The surface this binder covers is a mostly helical patch near the C-terminal end of an ATP cone domain-containing protein from Candidatus Methylacidiphilum fumarolicum. It mixes aliphatic side chains and tyrosines with several charged residues.

Target sequence, possibly one domain of the protein: MMDHQQLFFSGFDYGLSNLSIVKRDGRVVPFDIGRIYAAVEKAFRAERKKSAGDNLSKEDLLAIEEITNRVAIKSAALANRGERLEVERIQDLVELTLMELGHHTVAKRYILYRAERGKARTIQNREGASIHMIDRRGNTVPLDLAWIHRMLMEACRGLEDRCLWRDLAEETVRGLYDNIKEEEILQAMILTARTWVEKEPAYTYVAARLMLSKIYQEALLIVPSIHETAAYHRAYFPIMCNTG

Starting design, a two-helix minibinder of 63 residues: EESLSEELIEEALEEFIEEQIKFFKYIIKRVKDPELKEFLERILRRLERILRRLRRRRRRRRR

In silico complex, binder last:
């Protein structure tokens, strides 16, 4: 059965934007498919001996997407049965899915990454959880890392072999501060991508896509929510990441 | 000088905006709901203004 639920990378964030996960420290945060993707990608890079700036093959990128989507589907199924989504369970699903699809050496790398990511996630989550942003309506809300990931994944759509949305997200987040405005976060994304054009020209299109998104947000004076703006854009306008 | 990357990004943005303007004009002709039509026209007017600004900046760079 094809993923008619229009899960991740199909242009809409159906069903998973309402899911929460329980972290090891007990905090409840939104489900973030981008973190799953990043963790699987790092395991593939470790197995392929490729640095964060190197390109992965199309076959590996498709595998990463398939694994990520299957984990997301399994996670949603667990939540539908009333089971609590805990980080350890999601990590177990990633390992299981890697084994099921025959990626055994990558699975070994994932176990190593899981240990390192657990340490890094504890540090990042504490910092991220303490930062608030000001949304377009003027409300102070927790920093929406899931939104940052989705924006950058979409800006890199079709360019994933050359443009590394996860690295953009990490660099963007490094520059954020408490009570930063949503517009300023988007500007930070644009500036980060712009910095990387000299080494990889495809970031020209990433930055331009983000600038176009900023233009749409400024034109929408009714201040729709971040998720409503993205869904509205895709429903009424062609996906700008795939138009050429 | 302005960086080469800024110039390249603005050229890509100009191309994207031109395509978006074509798409908005196409949709606006076919939309029946007056509230939706007015909303789309507001976006189109802003895109057209930005396109004119980008074209002026490109011309100044050639001087």
């Amino acid at each position: 059965m094809m993923d008619h639920q229009q899960l991740f990378f199909s242009g809409f964030d159906y069903g998973l934007s309402n899911l929460s996960i329980v972290k090891r420290d007990g905090r409840v945060v939104p489900f973030d498919i981008g973190r799953i993707y990043a963790a699987v990608e790092k395991a593939f890079r470790a197995e392929r001996k490729k640095s964060a700036g190197d390109n992965l093959s199309k076959e590996d990128l498709l595998a990463i997407e398939e694994i990520t989507n299957r984990v997301a589907i399994k996670s949603a199924a667990l939540a539908n049965r009333g089971e609590r989504l805990e980080v350890e369970r999601i990590q177990d699903l990633v390992e299981l899915t890697l084994m099921e699809l025959g990626h055994h050496t990558v699975a070994k790398r994932y176990i190593l990454y899981r240990a390192e990511r657990g340490k890094a996630r504890t540090i990042q989550n504490r910092e991220g959880a303490s930062i608030h942003m000001i949304d377009r309506r003027g409300n102070t809300v927790p920093l929406d890392l899931a939104w940052i990931h989705r924006m950058l994944m979409e800006a890199c759509r079709g360019l994933e072999d050359r443009c590394l949305w996860r690295d953009l997200a990490e660099e963007t987040v490094r520059g954020l501060y408490d009570n930063i405005k949503e517009e300023e976060i988007l500007q930070a994304m644009i500036l980060t991508a712009r910095t990387w054009v000299e080494k990889e020209p495809a970031y020209t299109y990433v930055a331009a896509r983000l600038m176009l998104s900023k233009i749409y947000q400024e034109a929408l004076l009714i201040v729709p929510s971040i998720h409503e703006t993205a869904a509205y854009h895709r429903a009424y306008f062609p996906i700008m990441c795939n138009t050429g | 000088e302005e960086s080469l990357s800024e110039e390249l990004i603005e050229e890509a943005l100009e191309e994207f905006i031109e395509e978006q303007i074509k798409f908005f004009k196409y949709i606006i002709k076919r939309v029946k709901d007056p509230e939706l039509k007015e909303f789309l026209e507001r976006i189109l007017r802003r895109l057209e203004r930005i396109l004119r600004r980008l074209r002026r900046r490109r011309r100044r760079r050639r001087r």

All structures and outcomes here are computed, and none has been measured in an experiment. Residues numbered 194 or higher belong to the target, and the others to the binder. Each trial modifies the best design so far, called the parent, and is compared with it.

Trial 1: What happens with L13E and F23V, both in the binder's first helix?

Result: The variant ranks worse, and its position on the target is uncertain. In the parent, L13 rests against M211, L212 and I215, and F23 against Y236. Burying a charge among hydrophobic side chains is probably costly, though losing the ring at 23 may contribute.

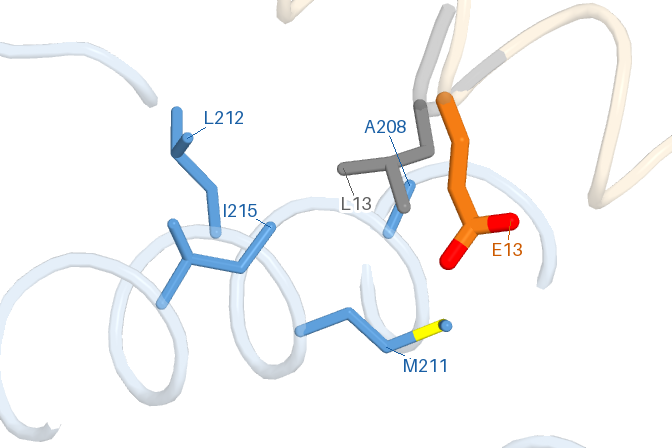
L13E, overlaid on the parent's pose, with the old side chain in gray, the new one in orange and target residues A208, M211, L212 and I215 in blue. Only one of the repeated predictions is pictured each time, with dashes for its possible hydrogen bonds; a bond that most other predictions lack is treated as absent in the text.

Trial 2: How do L36V and R46Y, in the second helix, fare?

Result: The modelled interface improves greatly, and this becomes the parent. R46 forms a salt bridge with E218 and touches A219. Tyrosine hydrogen-bonds to E218 instead and lies against I215, E218, A219 and I222. That broader packing plausibly outweighs the loss of the binder's E6 salt bridge to R194. Neither residue at 36 makes steady target contact, but an indirect effect remains possible.

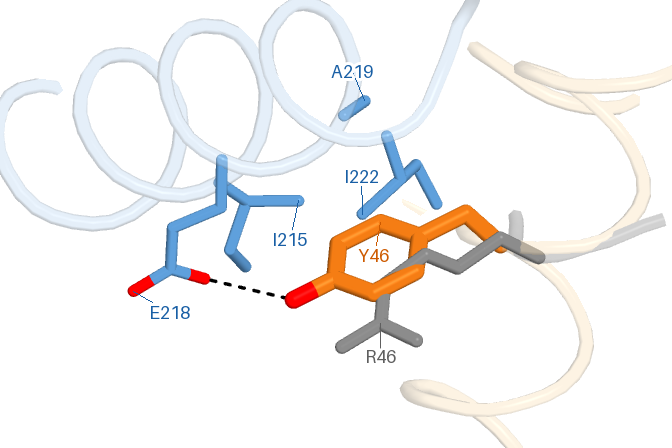
R46Y beside target residues I215, E218, A219 and I222.

Trial 3: What about Q20H in the first helix, with E35D and E38A in the second?

Result: The ranking is essentially unchanged, so the parent stays. Histidine reproduces glutamine's packing against L212 and Y216 and its hydrogen bond to Y216. Position 35 gives up only a faint touch on I226, and 38 has no stable contact either way.

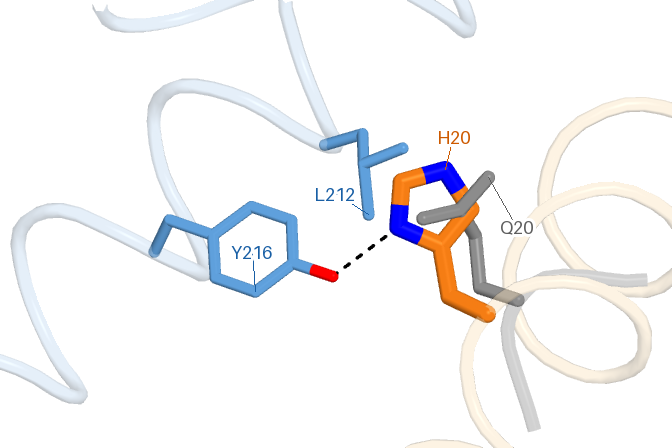
Q20H with target residues L212 and Y216.

Trial 4: What do L8K and L40V, one in each helix, do?

Result: They are predicted to destabilize the complex severely, leaving no reliable pose. L8 only grazes T204 and L40 has no regular target partner, so direct contacts do not explain the drop. These leucines may support the binder's own fold.

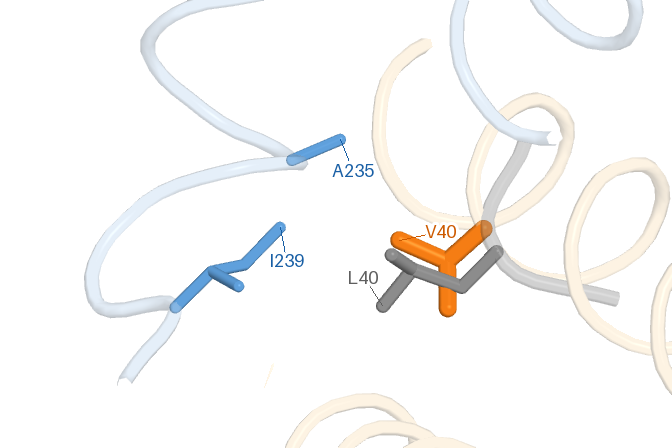
L40V, shown with target residues A235 and I239.

Trial 5: How does the interface respond to Q20I and F39W?

Result: The pair comes out far behind in the prediction, and the binder cannot be placed with confidence. Isoleucine cannot make the hydrogen bond that Q20 offers Y216. Tryptophan may be too bulky where F39, in the second helix, meets L220, V223 and I226. Either could be responsible.

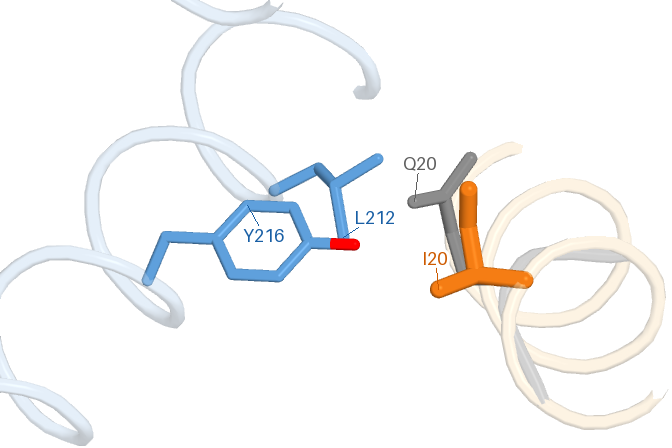
Q20I superimposed on the parent's pose, near target residues L212 and Y216.

Trial 6: What follows from E6D and I17L in the first helix, together with E35D?

Result: This variant ranks better, and all three substitutions are carried forward. Whereas E6 now only brushes R194, the shorter aspartate forms a salt bridge with it. Position 17 still lightly touches L212 and I215, and 35 loses its marginal contact with I226. The salt bridge is the likeliest contributor, although it is not tested alone.

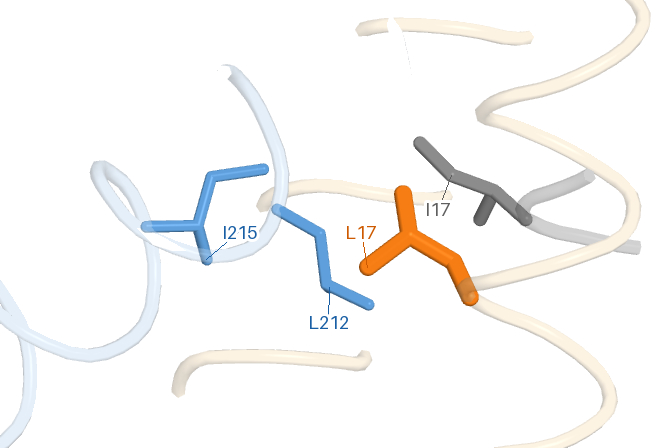
I17L next to target residues L212 and I215.

Trial 7: What if L8Q and Y46N put amides at both positions?

Result: The combination is predicted to be very harmful, and no dependable pose emerges. Asparagine can form hydrogen bonds but is probably too small and polar to replace a ring spanning I215 to I222. L8, despite its slight contact with T204, may matter too.

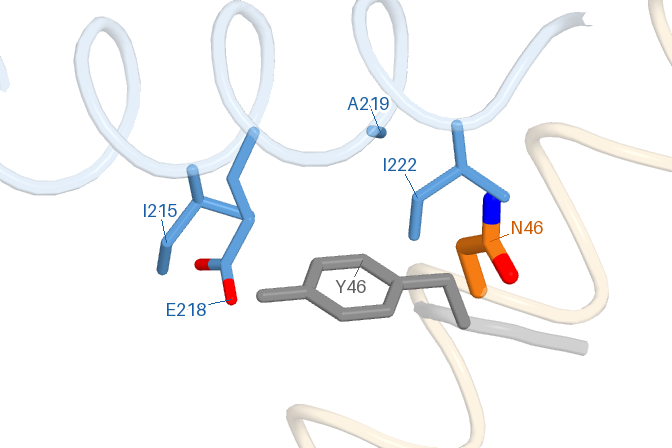
Y46N with target residues I215, E218, A219 and I222.

Trial 8: How do the hydrophobic substitutions L13I and Y46M compare with the parent?

Result: They rank far worse, with the binding geometry unresolved. Methionine lacks the flat ring of Y46 and its hydroxyl for E218. Isoleucine branches close to the backbone and may fit M211, L212 and I215 less well than leucine. Hydrophobicity alone seems insufficient at one or both sites.

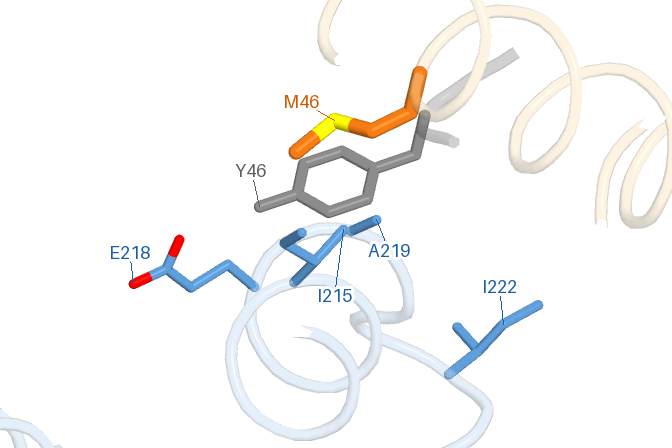
Y46M alongside target residues I215, E218, A219 and I222.

Trial 9: What comes of E1Q at the binder's N-terminus plus the reversion Y46R?

Result: The modelled interface deteriorates. The pose shifts, and arginine keeps only A219 of the tyrosine's partners. Binder residues L13 and R42 also lose their packing on I215 and V223, respectively. Q1 makes fuller contact with E198 than E1 does, apparently without compensating.

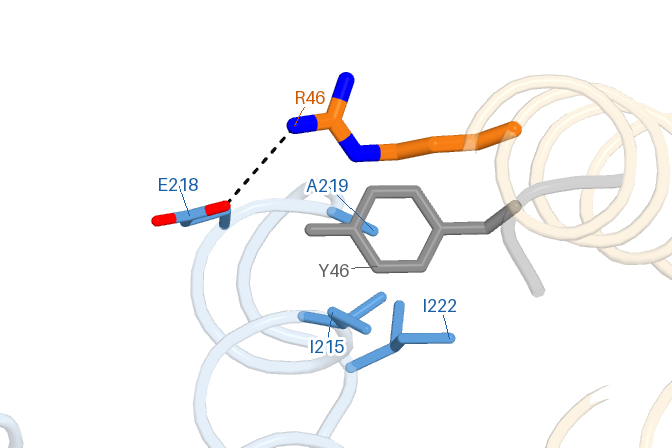
Y46R and target residues I215, E218, A219 and I222.

Trial 10: What happens when Q20H is paired with S5A, early in the first helix?

Result: The design comes out ahead in the prediction and becomes the parent. The contacts do not show why: position 5 still meets V197, and H20 preserves the interactions with L212 and Y216. Alanine favors helices and suits a nonpolar neighbor. Since Q20H belongs to a neutral combination in trial 3, S5A may be the larger influence, but that is an inference.

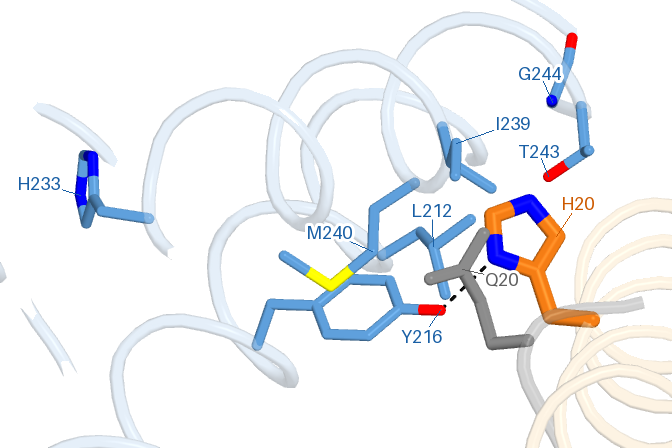
Q20H among target residues including L212, Y216 and H233.

Trial 11: Where do E1Y and A5G leave the design?

Result: It ranks worse than the parent. Without its methyl group, position 5 scarcely reaches V197, and Y1 loses the light contact E1 has with E198. The binder shifts, and the backbone hydrogen bond between its E2 and R194 disappears. Glycine may also loosen the start of the helix.

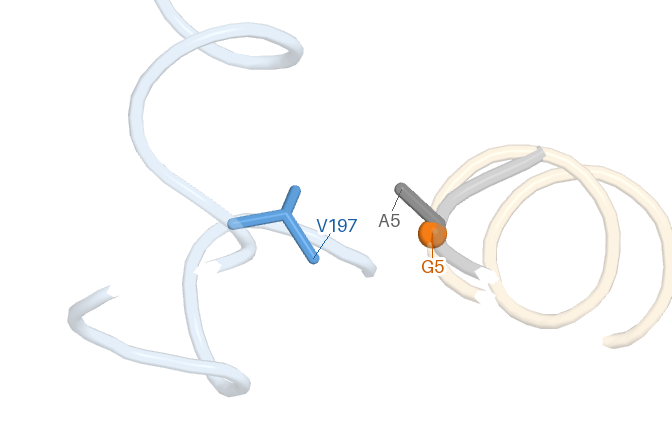
A5G near target residue V197, with the old binder laid onto the new pose.

Trial 12: What is the effect of F23G in the first helix and R42F in the second?

Result: Together they are predicted to stabilize the complex, and both are kept. R42 lies against V223 and P224, and phenylalanine adds I222, plausibly a better match for this nonpolar stretch. F23 has no persistent target contact in this parent, so its ring may be dispensable. The backbone hydrogen bond between E2 and R194 is lost here too, suggesting that it is not essential.

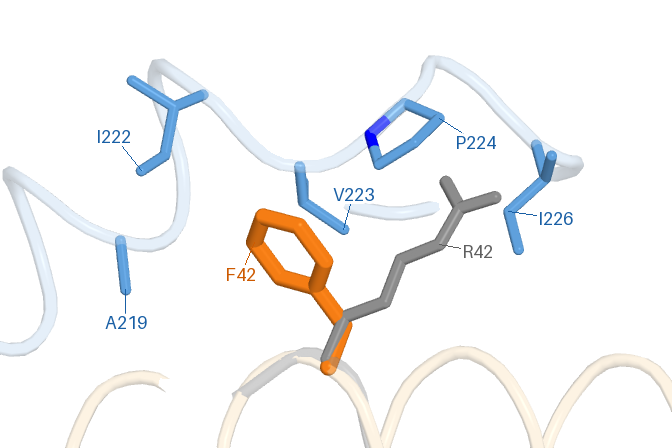
R42F with target residues including I222, V223 and P224.

Trial 13: How do L8Y, E19A and I43T fare together?

Result: The variant falls far behind in the prediction. I43, in the second helix, contacts Y216, A219 and F237, while the smaller, more polar threonine retains only Y216. This is the most visible loss, since position 8 still skims T204 and 19 has no steady partner, though neither can be excluded. E2 regains its backbone hydrogen bond with R194 without rescuing the design.

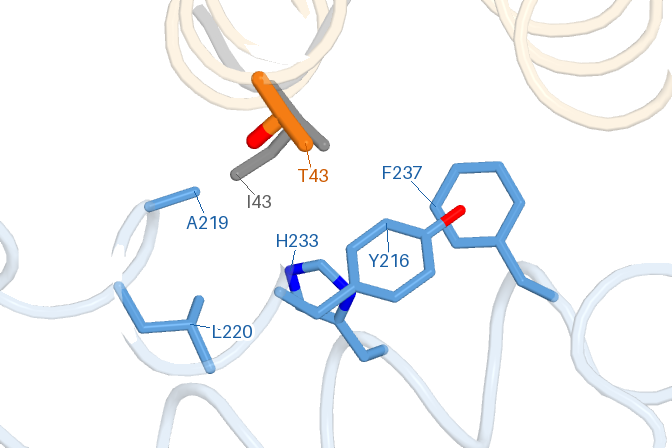
I43T beside target residues including Y216, A219 and F237.

Trial 14: What does L13E do in company with I27V and E38D?

Result: The set ranks far worse and yields no trustworthy pose. Neither I27 nor E38 engages the target steadily in the parent. As in trial 1, suspicion falls on a carboxylate facing M211, L212 and I215.

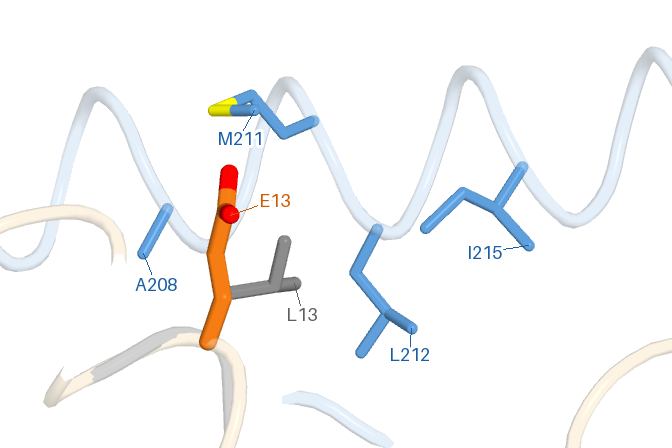
L13E placed on the parent's pose, with target residues A208, M211, L212 and I215.

Trial 15: What about L17M, with R49W in the second helix?

Result: The pair is predicted to be harmful. L17 by now sits against L212, and methionine trades that contact for I215. R49 just reaches I222, whereas tryptophan finds no lasting partner. Poorer packing at 17 or an exposed ring at 49 could account for the decline.

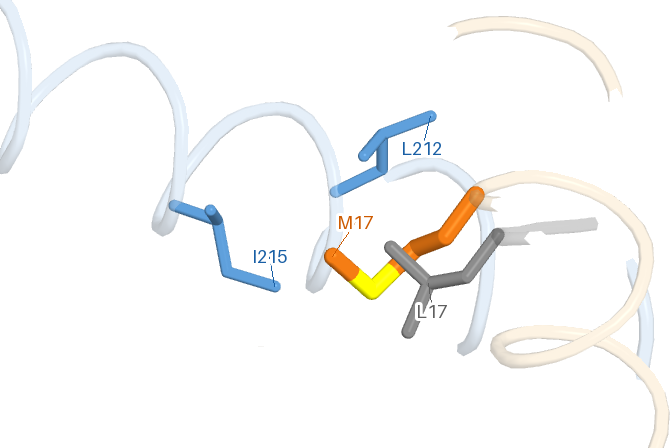
L17M with target residues L212 and I215.

Trial 16: How does the design respond to F16L and R30E in the first helix?

Result: They are predicted to be harmless but bring no clear gain, so the parent stays. As the pose shifts, leucine keeps the contacts of F16 with A208 and R209 and exchanges Y205 for L212, perhaps an even trade. Position 30 makes no steady contact with either charge.

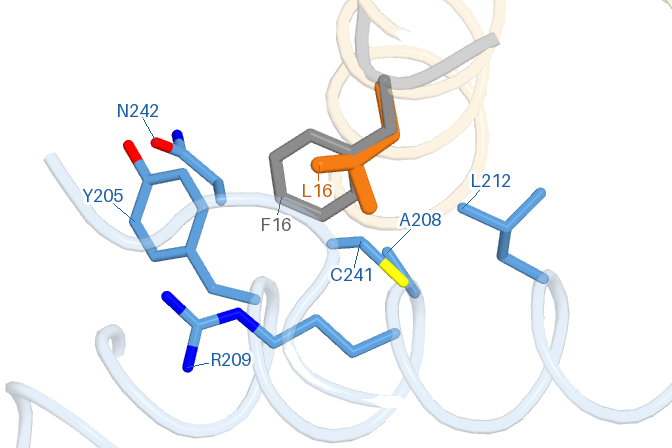
F16L among target residues including Y205, A208, R209 and L212.

Trial 17: What do L13Y and F39E do?

Result: The modelled interface deteriorates sharply. Glutamate at 39 keeps V223 but loses L220, and the binder's Y46 loses I222. Y13 retains leucine's partners, M211, L212 and I215, though it may crowd them. A charge on a nonpolar surface and extra bulk at 13 are both plausible causes.

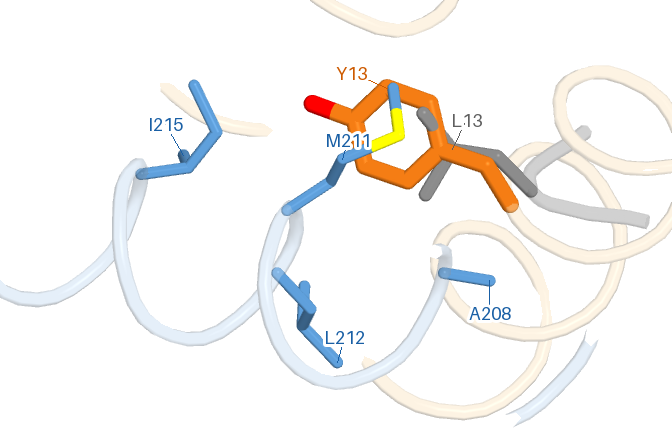
L13Y beside target residues A208, M211, L212 and I215.

The best design overall comes from trial 12 and ranks far better than the start. It carries S5A, E6D, I17L, Q20H, F23G, E35D, L36V, R42F and R46Y.

Final sequence: EESLADELIEEALEEFLEEHIKGFKYIIKRVKDPDVKEFLEFILRYLERILRRLRRRRRRRRR

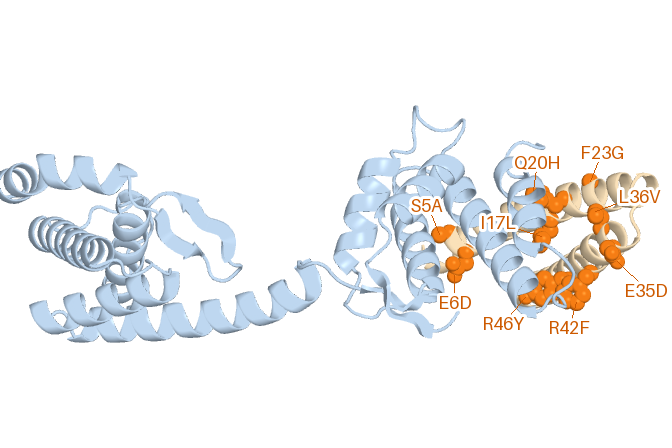
The whole final complex, with the target in pale blue, the binder in pale orange and side chains that differ from the start as orange spheres.

What does this target want from a binder? Every trial combines substitutions, so preferences at single positions are inferred. Along the first helix, the predictions favor a nonpolar face: A5 and I9 around V197, A12 and F16 on Y205, and leucines 13 and 17 around L212. Leucine also appears tolerable at 16. Polar groups fit where they have partners, with aspartate at 6 for R194 and histidine or glutamine at 20 for Y216, a ring that F24 also contacts.

Along the second helix, they favor aromatic rings over the stretch from I215 to P224: phenylalanines at 39 and 42, and tyrosine at 46, which combines packing with a hydrogen bond to E218. Aliphatic I43, L47 and I50 fill in around I215 and Y216. In the final model, D35 also hydrogen-bonds to H227 and V36 meets Y232.

The predictions disfavor combinations that put charge at 13 or 39, reshape those side chains, replace Y46, strip position 5 to glycine, make 43 polar or remove the hydrogen bond at 20. They also counsel caution with L8 and L40, which hardly meet the target, yet every variant replacing either ranks far worse.